Mutating an antibody Fv against a sporulation related domain

Target, a sporulation related domain-containing protein from Micromonosporaceae: MPAAEGSWHPRTVNDESGTPPPGYREPALAWAVEYTDERDPGSRFQAGAFTTEAQAQKLLDQLVASGRHEDLWINMIPVHETVEDWEWDR

Starting Fv: VH: EVQLQESGPGLVKPGGSLSLSCAASGFTFRYYGMSWVRQTPERGLEWVAYISPDGTTRYAPSTVKGRFTVSRDNAKNTLYLQMNSLTSEDTAVYYCAAHGYSRPQPLEYWGQGTLVTVSS VL: DIQMTQSPASLSASVGDRVTITCRASENIGKQVAWYQQKPGKSPKLLVYNAKRLQEGVPSRFSGSGSGTDFSLTISSLQPEDFATYYCQHISIYSITFGSGTKLEIK

A model of the two together, with the target as the first chain:
Amino acid sequence: MPAAEGSWHPRTVNDESGTPPPGYREPALAWAVEYTDERDPGSRFQAGAFTTEAQAQKLLDQLVASGRHEDLWINMIPVHETVEDWEWDR
Amino acid sequence: EVQLQESGPGLVKPGGSLSLSCAASGFTFRYYGMSWVRQTPERGLEWVAYISPDGTTRYAPSTVKGRFTVSRDNAKNTLYLQMNSLTSEDTAVYYCAAHGYSRPQPLEYWGQGTLVTVSS
Amino acid sequence: DIQMTQSPASLSASVGDRVTITCRASENIGKQVAWYQQKPGKSPKLLVYNAKRLQEGVPSRFSGSGSGTDFSLTISSLQPEDFATYYCQHISIYSITFGSGTKLEIK
Repeated sequence: MPAAEGSWHPRTVNDESGTPPPGYREPALAWAVEYTDERDPGSRFQAGAFTTEAQAQKLLDQLVASGRHEDLWINMIPVHETVEDWEWDR
Repeated sequence: EVQLQESGPGLVKPGGSLSLSCAASGFTFRYYGMSWVRQTPERGLEWVAYISPDGTTRYAPSTVKGRFTVSRDNAKNTLYLQMNSLTSEDTAVYYCAAHGYSRPQPLEYWGQGTLVTVSS
Repeated sequence: DIQMTQSPASLSASVGDRVTITCRASENIGKQVAWYQQKPGKSPKLLVYNAKRLQEGVPSRFSGSGSGTDFSLTISSLQPEDFATYYCQHISIYSITFGSGTKLEIK
């Protein structure tokens, strides 16, 4: 697998992919609020993860207002039930 | 190669309706938040609507009156914008745009744009 | 609503010049700013996100800076292909607003 820049990143796939195998389940989506330590630009830390983008955005806005972290973003993380489903989405 | 291609008719009368579509290829569409952004020389870039990978929608305040509806069909890799009760102020180039995969807020990929003209 | 005030509206410069374009947010938005380049007849292209991070493939002569309310995009040595219109944007799914743009023209 290629190295991920601070978060998991699936490979880009052709939208012409075939039919998924029997039993495949689309992943649940998680929304993580992430940041770097300014003293270590290669670092990646998670402030929290949520089941909705709206809640992740709410936390990000609160952290922006507090000034606690400067490099903040939201990372969408697919959460697969099985390795087989993960393999299909690669 | 990522591609976003807008389609739809170019001309409609005031009070009319228009449906725009955007075909996506070269990436896993269902993982990307999508937006519509419009542009005029006078007003520049103006965000119109957002739809998350799971279908949660948000609209710019200028569209708050319920005239526009954004939707997506993940099986068809297609983003839609339904525009109703159009006025001349809705004349613009409309862009389809995809947010970054790991950063769903910035607009990483853009279509070519489609001109919508609302005129008598 | 967050307002993004971009200046100047237009700028004339020569190849090789250093230019700086500014954007001011109506309230503290941390580093939640993106910058876009748009050439005539083309769609916008993302240059910078989170105030200072360069998008993949963007030349290193581009840099972003700022935090809070004041942000800038700097081009250290203009190239012929850099003459375009530049937009800043507040990055938020709840309050997406663009600056009015800065047209960068050949002197």

The site combined strands, a helical face and loops, with both hydrophobic and acidic side chains. Residues marked HC (heavy chain) or LC (light chain) belong to the antibody, all others to the target, and numbering is sequential along each chain. All complexes were modeled, and the binding outcomes are predictions drawn from them rather than measurements. The starting Fv, the first working design, had no reliable pose.

Mutant 1. Glycine went in place of LC Ser92, in CDR-L3, where no contacts could yet be assigned. After this mutation, the binder was predicted to bind more loosely. The pose stayed uncertain, offering no explanation.

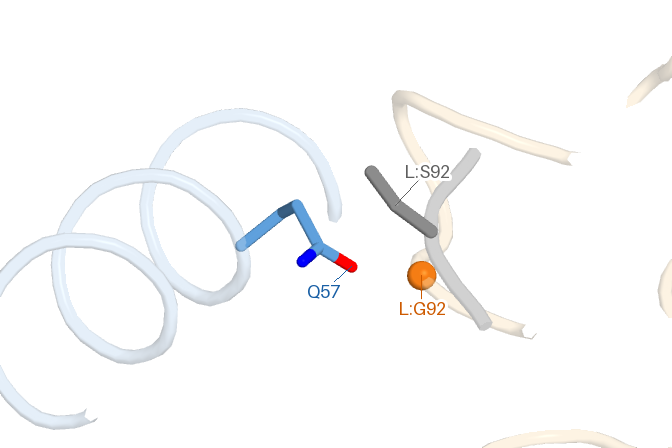
Glycine in place of LC Ser92 near Gln57, with the old side chain gray, the new orange and target residues blue. Here and below, any dashes link polar atoms that lie close in one sampled model; some don't hold up in repeat predictions, and the text doesn't count them.

Mutant 2. Proline went in place of HC Tyr50 (CDR-H2) and threonine in place of HC Ser102 (CDR-H3), neither having known contacts. With both installed, the Fv was expected to be an inferior binder. Again no dependable pose emerged.

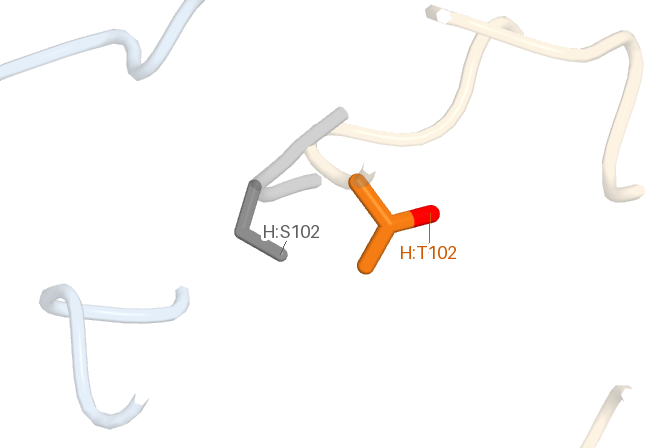
Threonine in place of HC Ser102, with the old binder overlaid on the new pose and no target residue close enough to draw.

Mutant 3. Threonine went in place of HC Pro104, another CDR-H3 residue without assigned contacts. Once this was done, the predicted interaction was greatly strengthened, and the mutant became the working design. HC Thr104 hydrogen-bonded to the Ile74 backbone, including a main-chain pairing, and lay against Asn75 and Met76. Proline lacks a backbone NH and restricts a loop, so threonine probably let CDR-H3 pair with this target strand.

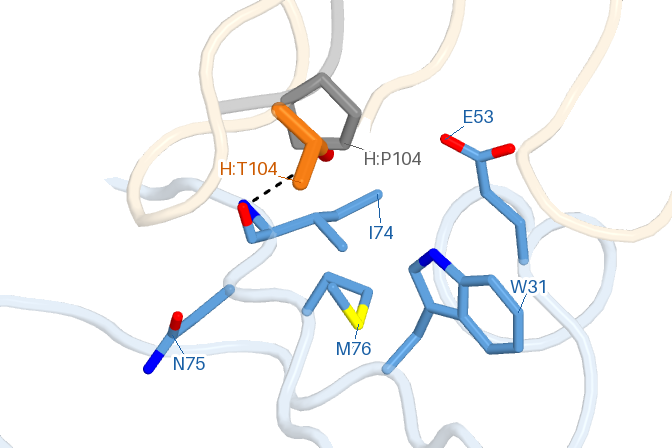
Threonine in place of HC Pro104, with Trp31, Glu53, Ile74, Asn75 and Met76.

Mutant 4. Tyrosine went in place of HC Phe27 (CDR-H1), which grazed Arg11 through Val13, and valine in place of HC Pro53 (CDR-H2), which rested on Leu29 and Trp31. Under these mutations, predicted affinity moved sharply downward. The pose became unreliable, and neither change could be singled out.

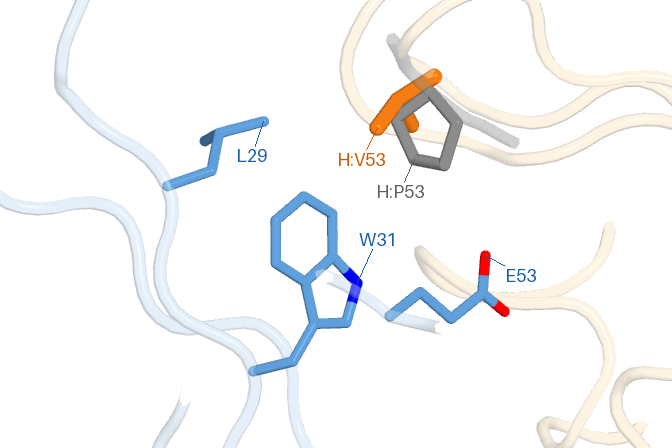
Valine in place of HC Pro53, with Leu29, Trp31 and Glu53.

Mutant 5. Lysine went in place of HC Arg30, which hydrogen-bonded to Tyr24 and paired with Asp89, and serine in place of LC Gly30, which brushed Val64 and Glu70. With these CDR1 changes, modeled binding was much weaker than for the working design. No firm pose remained. Lysine may have lacked arginine's reach, or the light-chain loop may have needed glycine's flexibility.

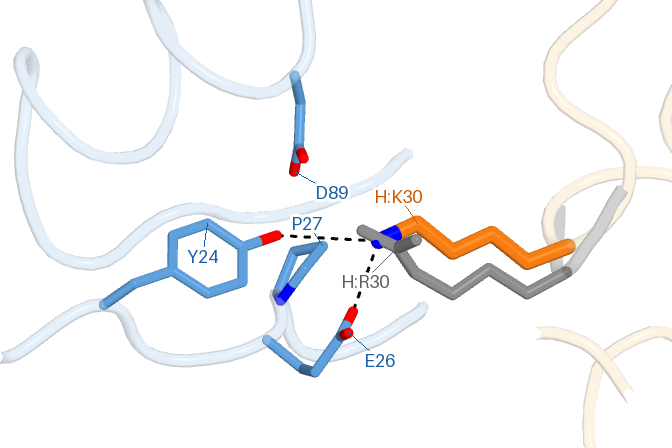
Lysine in place of HC Arg30, with Tyr24, Glu26, Pro27 and Asp89.

Mutant 6. Arginine went in place of HC Ser52, a CDR-H2 residue just reaching Glu53. Judged against the working design, it conferred greatly diminished predicted binding. The pose was no longer credible, suggesting that arginine was too bulky despite its complementary charge.

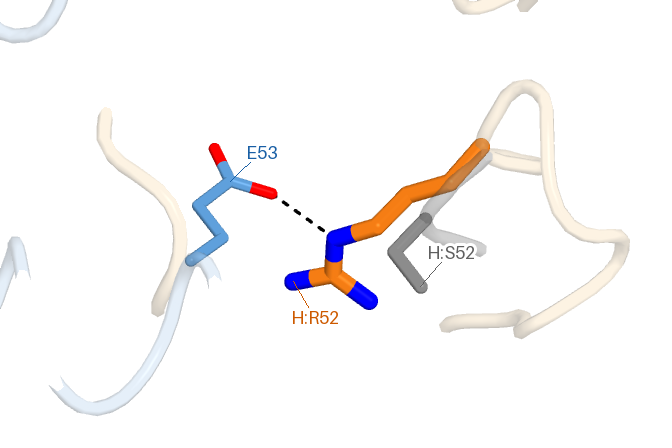
Arginine in place of HC Ser52, beside Glu53.

Mutant 7. Phenylalanine went in place of HC Tyr32, which lay on Pro10, and asparagine in place of HC Arg103, which paired with Glu5 and leaned on Trp73. After both mutations, the binder was predicted to bind far more loosely. HC Phe32 made no lasting contact, and HC Asn103 kept only Trp73. Losing the charge may have mattered, though hydrogen bonds elsewhere to Gln57 and Leu72 also disappeared.

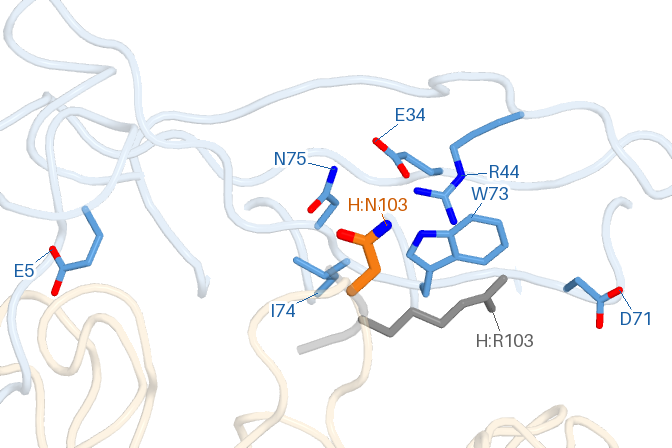
Asparagine in place of HC Arg103, with target residues including Glu5 and Trp73.

Mutant 8. Tyrosine went in place of HC Gly26, which skimmed Thr12, and aspartate in place of HC Arg103, the partner of Glu5 and Trp73. With these installed, the Fv was expected to be a far inferior binder. Its pose was unresolved. Aspartate could have repelled Glu5, or tyrosine could have distorted CDR-H1.

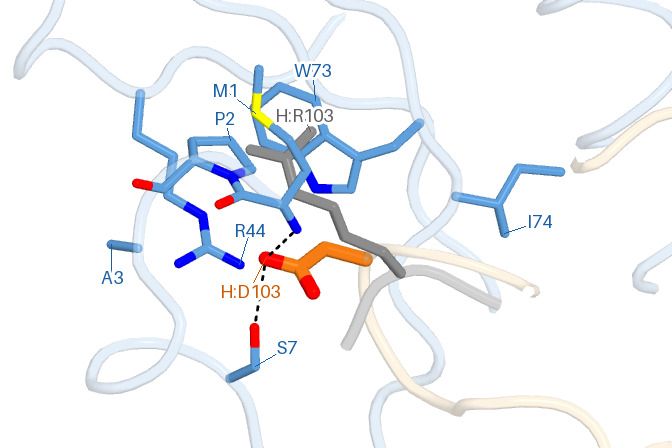
Aspartate in place of HC Arg103, with target residues including Met1, Arg44 and Trp73.

Mutant 9. Histidine went in place of HC Tyr101, which packed against Trp8, His9 and Pro10, and threonine in place of LC Asn28, which lightly touched Val64. Once both were introduced, the predicted interaction was severely undermined. No trustworthy pose survived. The smaller, more polar histidine perhaps suited that patch poorly, although it was not tested alone.

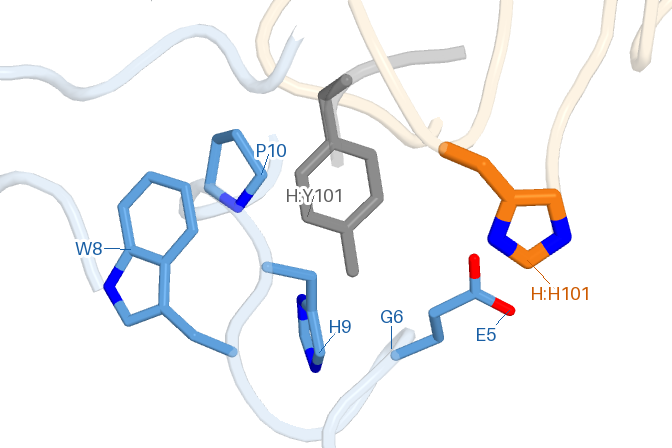
Histidine in place of HC Tyr101, overlaid on the earlier pose, with target residues including Trp8, His9 and Pro10.

Mutant 10. Aspartate went in place of HC Ser102, loosely bordering Glu5, Arg44 and Trp73 through Asn75, and phenylalanine in place of LC Asn50 (CDR-L2), which hydrogen-bonded to the Leu72 backbone. Under this pair, computed affinity moved downward. HC Asp102 remained marginal, LC Phe50 traded the hydrogen bond for packing on Trp73, and HC Arg103 approached the like-charged Arg44. The lost bond and that repulsion were both plausible costs.

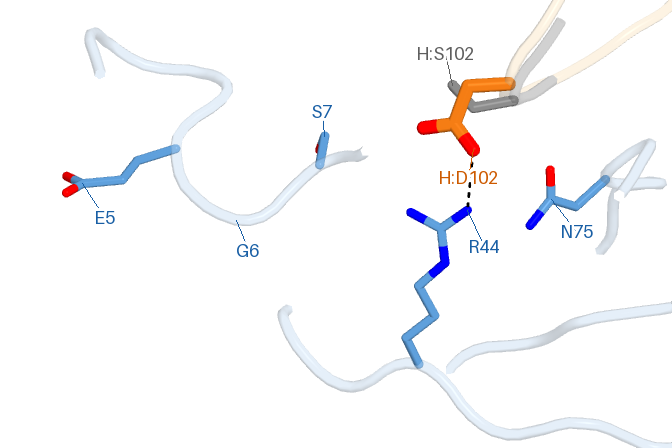
Aspartate in place of HC Ser102, with Glu5, Gly6, Ser7, Arg44 and Asn75.

Mutant 11. In CDR-L3, leucine went in place of LC Ile91, which had no regular contact, and serine in place of LC Tyr94, which hydrogen-bonded to the Ala54 backbone and packed on Ala54 and Gln57. With these changes, predicted binding was stronger than for the working design, and both were kept. LC Leu91 stayed off the target, and LC Ser94 only brushed Gln57 and Asp61. However, the LC Ile93 backbone bonded to Gln57 and HC Thr104 packed on Ile74, so the loops may have seated better.

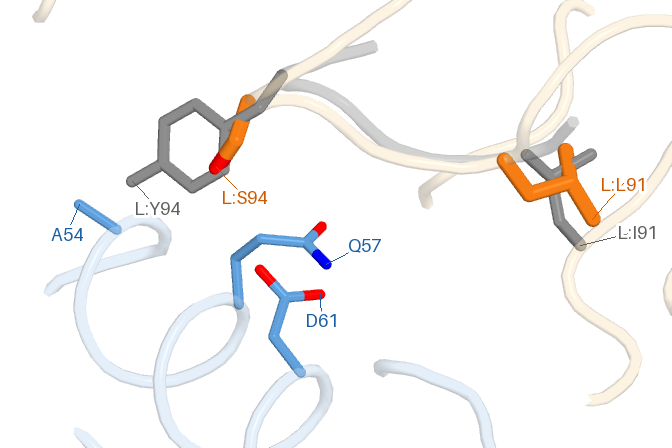
Serine in place of LC Tyr94 and leucine in place of LC Ile91, with Ala54, Gln57 and Asp61.

Mutant 12. Proline went in place of HC Phe27, now grazing Val13, and asparagine in place of HC Ser102, still in light contact around Asn75. Judged against the working design, the pair conferred improved predicted binding and was carried forward. Both new residues made only glancing contacts, but HC Thr28 gained hydrogen bonds to the Arg11 backbone. HC Arg30 exchanged Tyr24 and Asp89 for the Pro27 backbone. A reshaped CDR-H1 may have helped, though neither mutation was isolated.

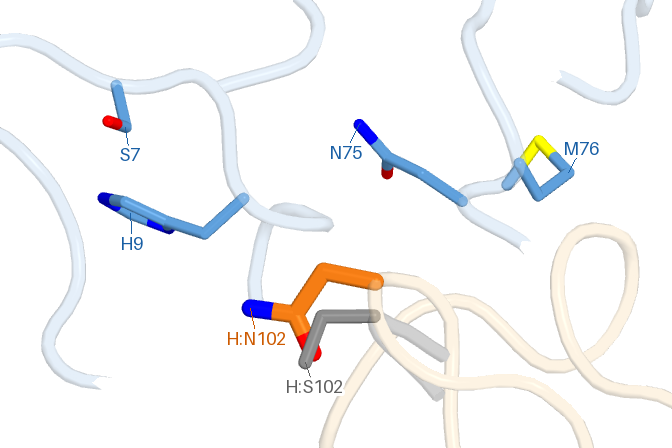
Asparagine in place of HC Ser102, with Ser7, His9, Asn75 and Met76.

Mutant 13. Serine went in place of HC Tyr31, which packed among Trp8, Pro10, Pro27, Leu29 and Met76 and hydrogen-bonded to Asp89. After this mutation, the binder was predicted to bind much more loosely. Serine reached only Trp8 and Pro10, and HC Gly26 lost its backbone pairing with Val13. The ring had probably anchored CDR-H1 by filling this hydrophobic pocket.

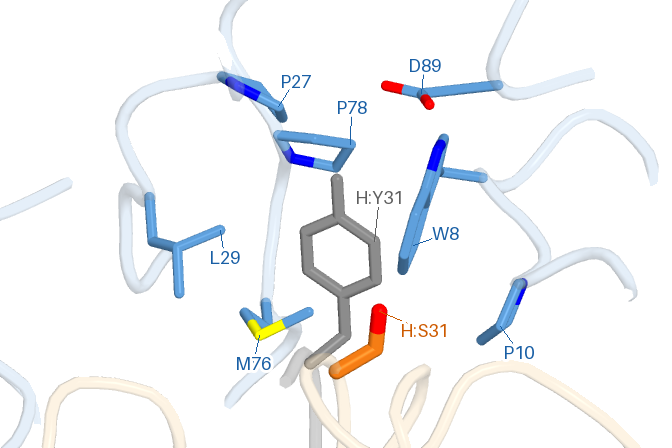
Serine in place of HC Tyr31, with Trp8, Pro10, Pro27, Leu29, Met76, Pro78 and Asp89.

Mutant 14. Histidine went in place of LC Arg53 (CDR-L2), which hydrogen-bonded to Thr36 and formed a salt bridge with Asp71. With histidine installed, the Fv was expected to be an equivalent binder, and the working design stood. Histidine hydrogen-bonded to Asp71, which apparently sufficed.

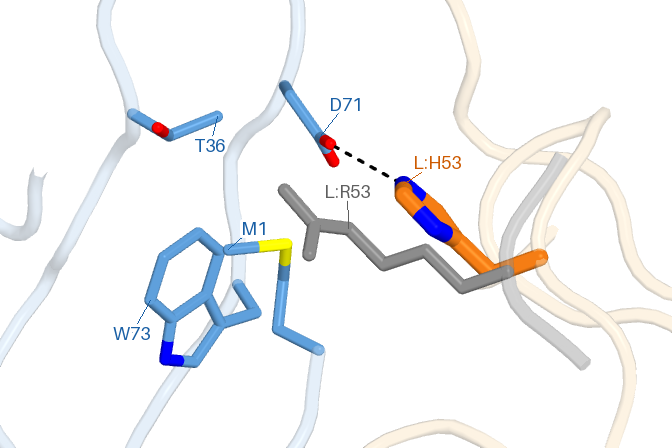
Histidine in place of LC Arg53, with Met1, Thr36, Asp71 and Trp73.

Mutant 15. Arginine went in place of HC Tyr31, in its hydrophobic pocket, and proline in place of framework residue LC Tyr49, which skimmed Met1. Once both were introduced, the modeled interaction was badly undermined. HC Arg31 formed salt bridges with Glu26 and Asp89 but left Trp8, Pro10 and Leu29, and CDR-H1 lost its backbone bonds to Arg11 and Val13. Charge seemed a poor substitute for the ring, although LC Pro49, now off the target, could also have disturbed the framework.

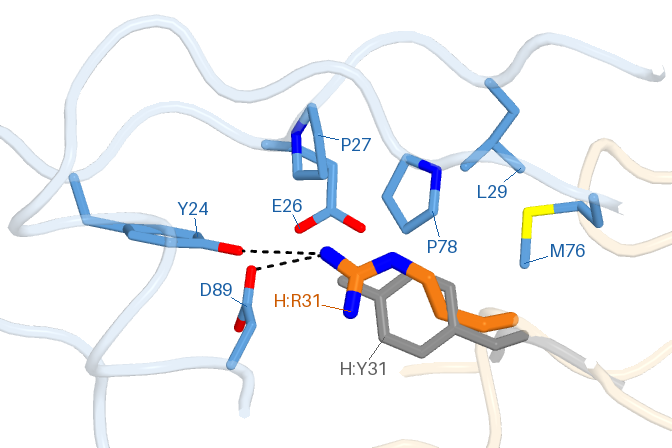
Arginine in place of HC Tyr31, with target residues including Glu26, Leu29, Met76 and Asp89.

Mutant 16. Phenylalanine went in place of HC Pro53, on Leu29 and Trp31, and glutamine in place of LC Lys31, which paired backbones with Glu70 and lay against Glu70 and Asp71. Under these mutations, predicted affinity moved downward. HC Phe53 kept the same partners, while LC Gln31 bonded to Glu70 but lost the backbone pairing and Asp71. Removing a positive charge beside two acids may have contributed.

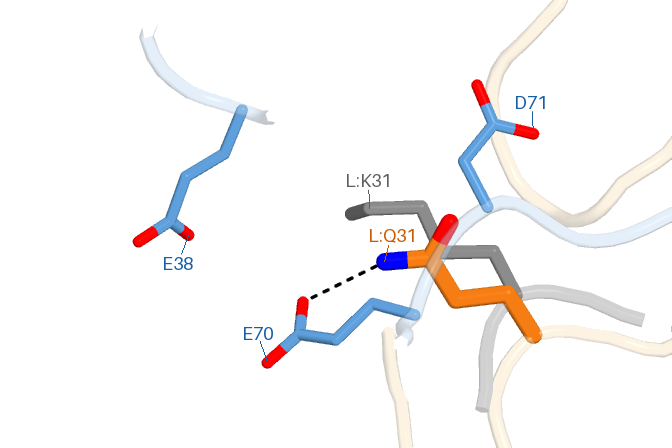
Glutamine in place of LC Lys31, with Glu38, Glu70 and Asp71.

Mutant 17. Phenylalanine went in place of HC Tyr32, on Pro10, and histidine in place of LC Arg53, the partner of Thr36 and Asp71. With both present, predicted binding was about the same as for the working design, and neither was kept. Contacts with Pro10 and Asp71 persisted. This pointed toward the loss of HC Arg103 as the problem in mutant 7, albeit in a different background.

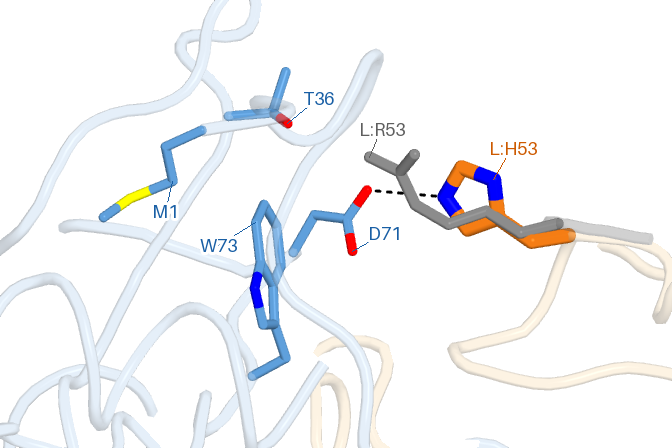
Histidine in place of LC Arg53, shown with Met1, Thr36, Asp71 and Trp73.

Mutant 18. Phenylalanine went in place of HC Tyr101, which covered Trp8, His9 and Pro10 and paired backbones with Met76. Judged against the working design, it conferred no appreciable change in predicted binding and was not adopted. It kept those contacts and also packed on Met76, suggesting that the hydroxyl was dispensable.

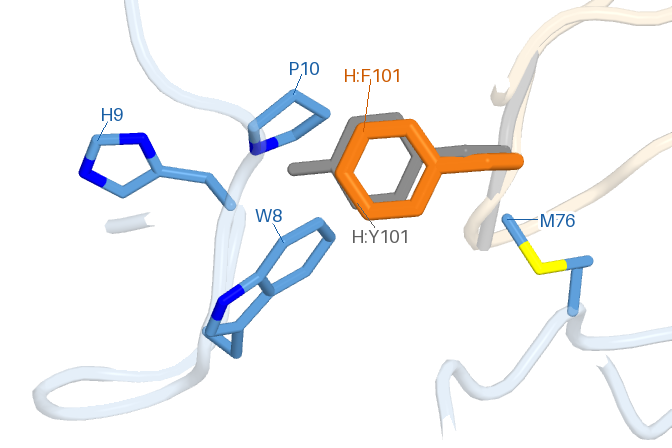
Phenylalanine in place of HC Tyr101, with Trp8, His9, Pro10 and Met76.

The best design was mutant 12, carrying HC Pro27, HC Asn102, HC Thr104, LC Leu91 and LC Ser94. It had a confidently modeled interface and was predicted to bind far better than the start.

Final Fv: VH: EVQLQESGPGLVKPGGSLSLSCAASGPTFRYYGMSWVRQTPERGLEWVAYISPDGTTRYAPSTVKGRFTVSRDNAKNTLYLQMNSLTSEDTAVYYCAAHGYNRTQPLEYWGQGTLVTVSS VL: DIQMTQSPASLSASVGDRVTITCRASENIGKQVAWYQQKPGKSPKLLVYNAKRLQEGVPSRFSGSGSGTDFSLTISSLQPEDFATYYCQHLSISSITFGSGTKLEIK

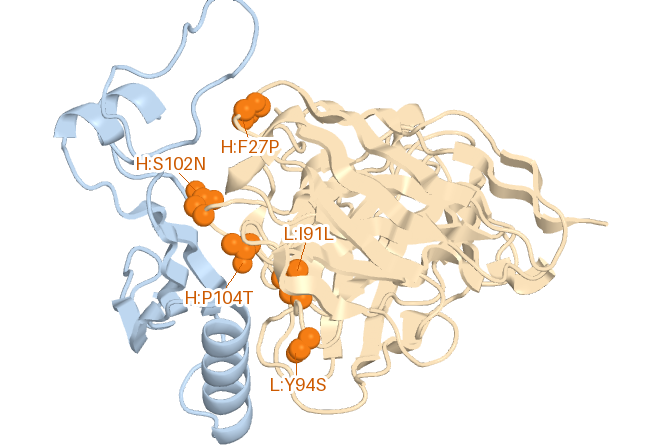
The final complex, with the target pale blue, the binder pale orange and side chains differing from the start as orange spheres.

The predictions favored backbone pairing: CDR-H3 with Ile74 and Met76, supported by threonine at HC 104, and CDR-H1 with Arg11 and Val13. They favored tyrosine in the hydrophobic pocket at HC 31, tyrosine or phenylalanine at HC 101 and HC 32 against Pro10, and arginine or histidine at LC 53 beside Asp71. Less certainly, since these changed only in pairs, they favored arginine at HC 30 and HC 103, proline at HC 53, lysine at LC 31 and asparagine at LC 50. They argued against proline at HC 104, losing the ring at HC 31, arginine at HC 52, and adding salt bridges at the expense of packing and backbone hydrogen bonds.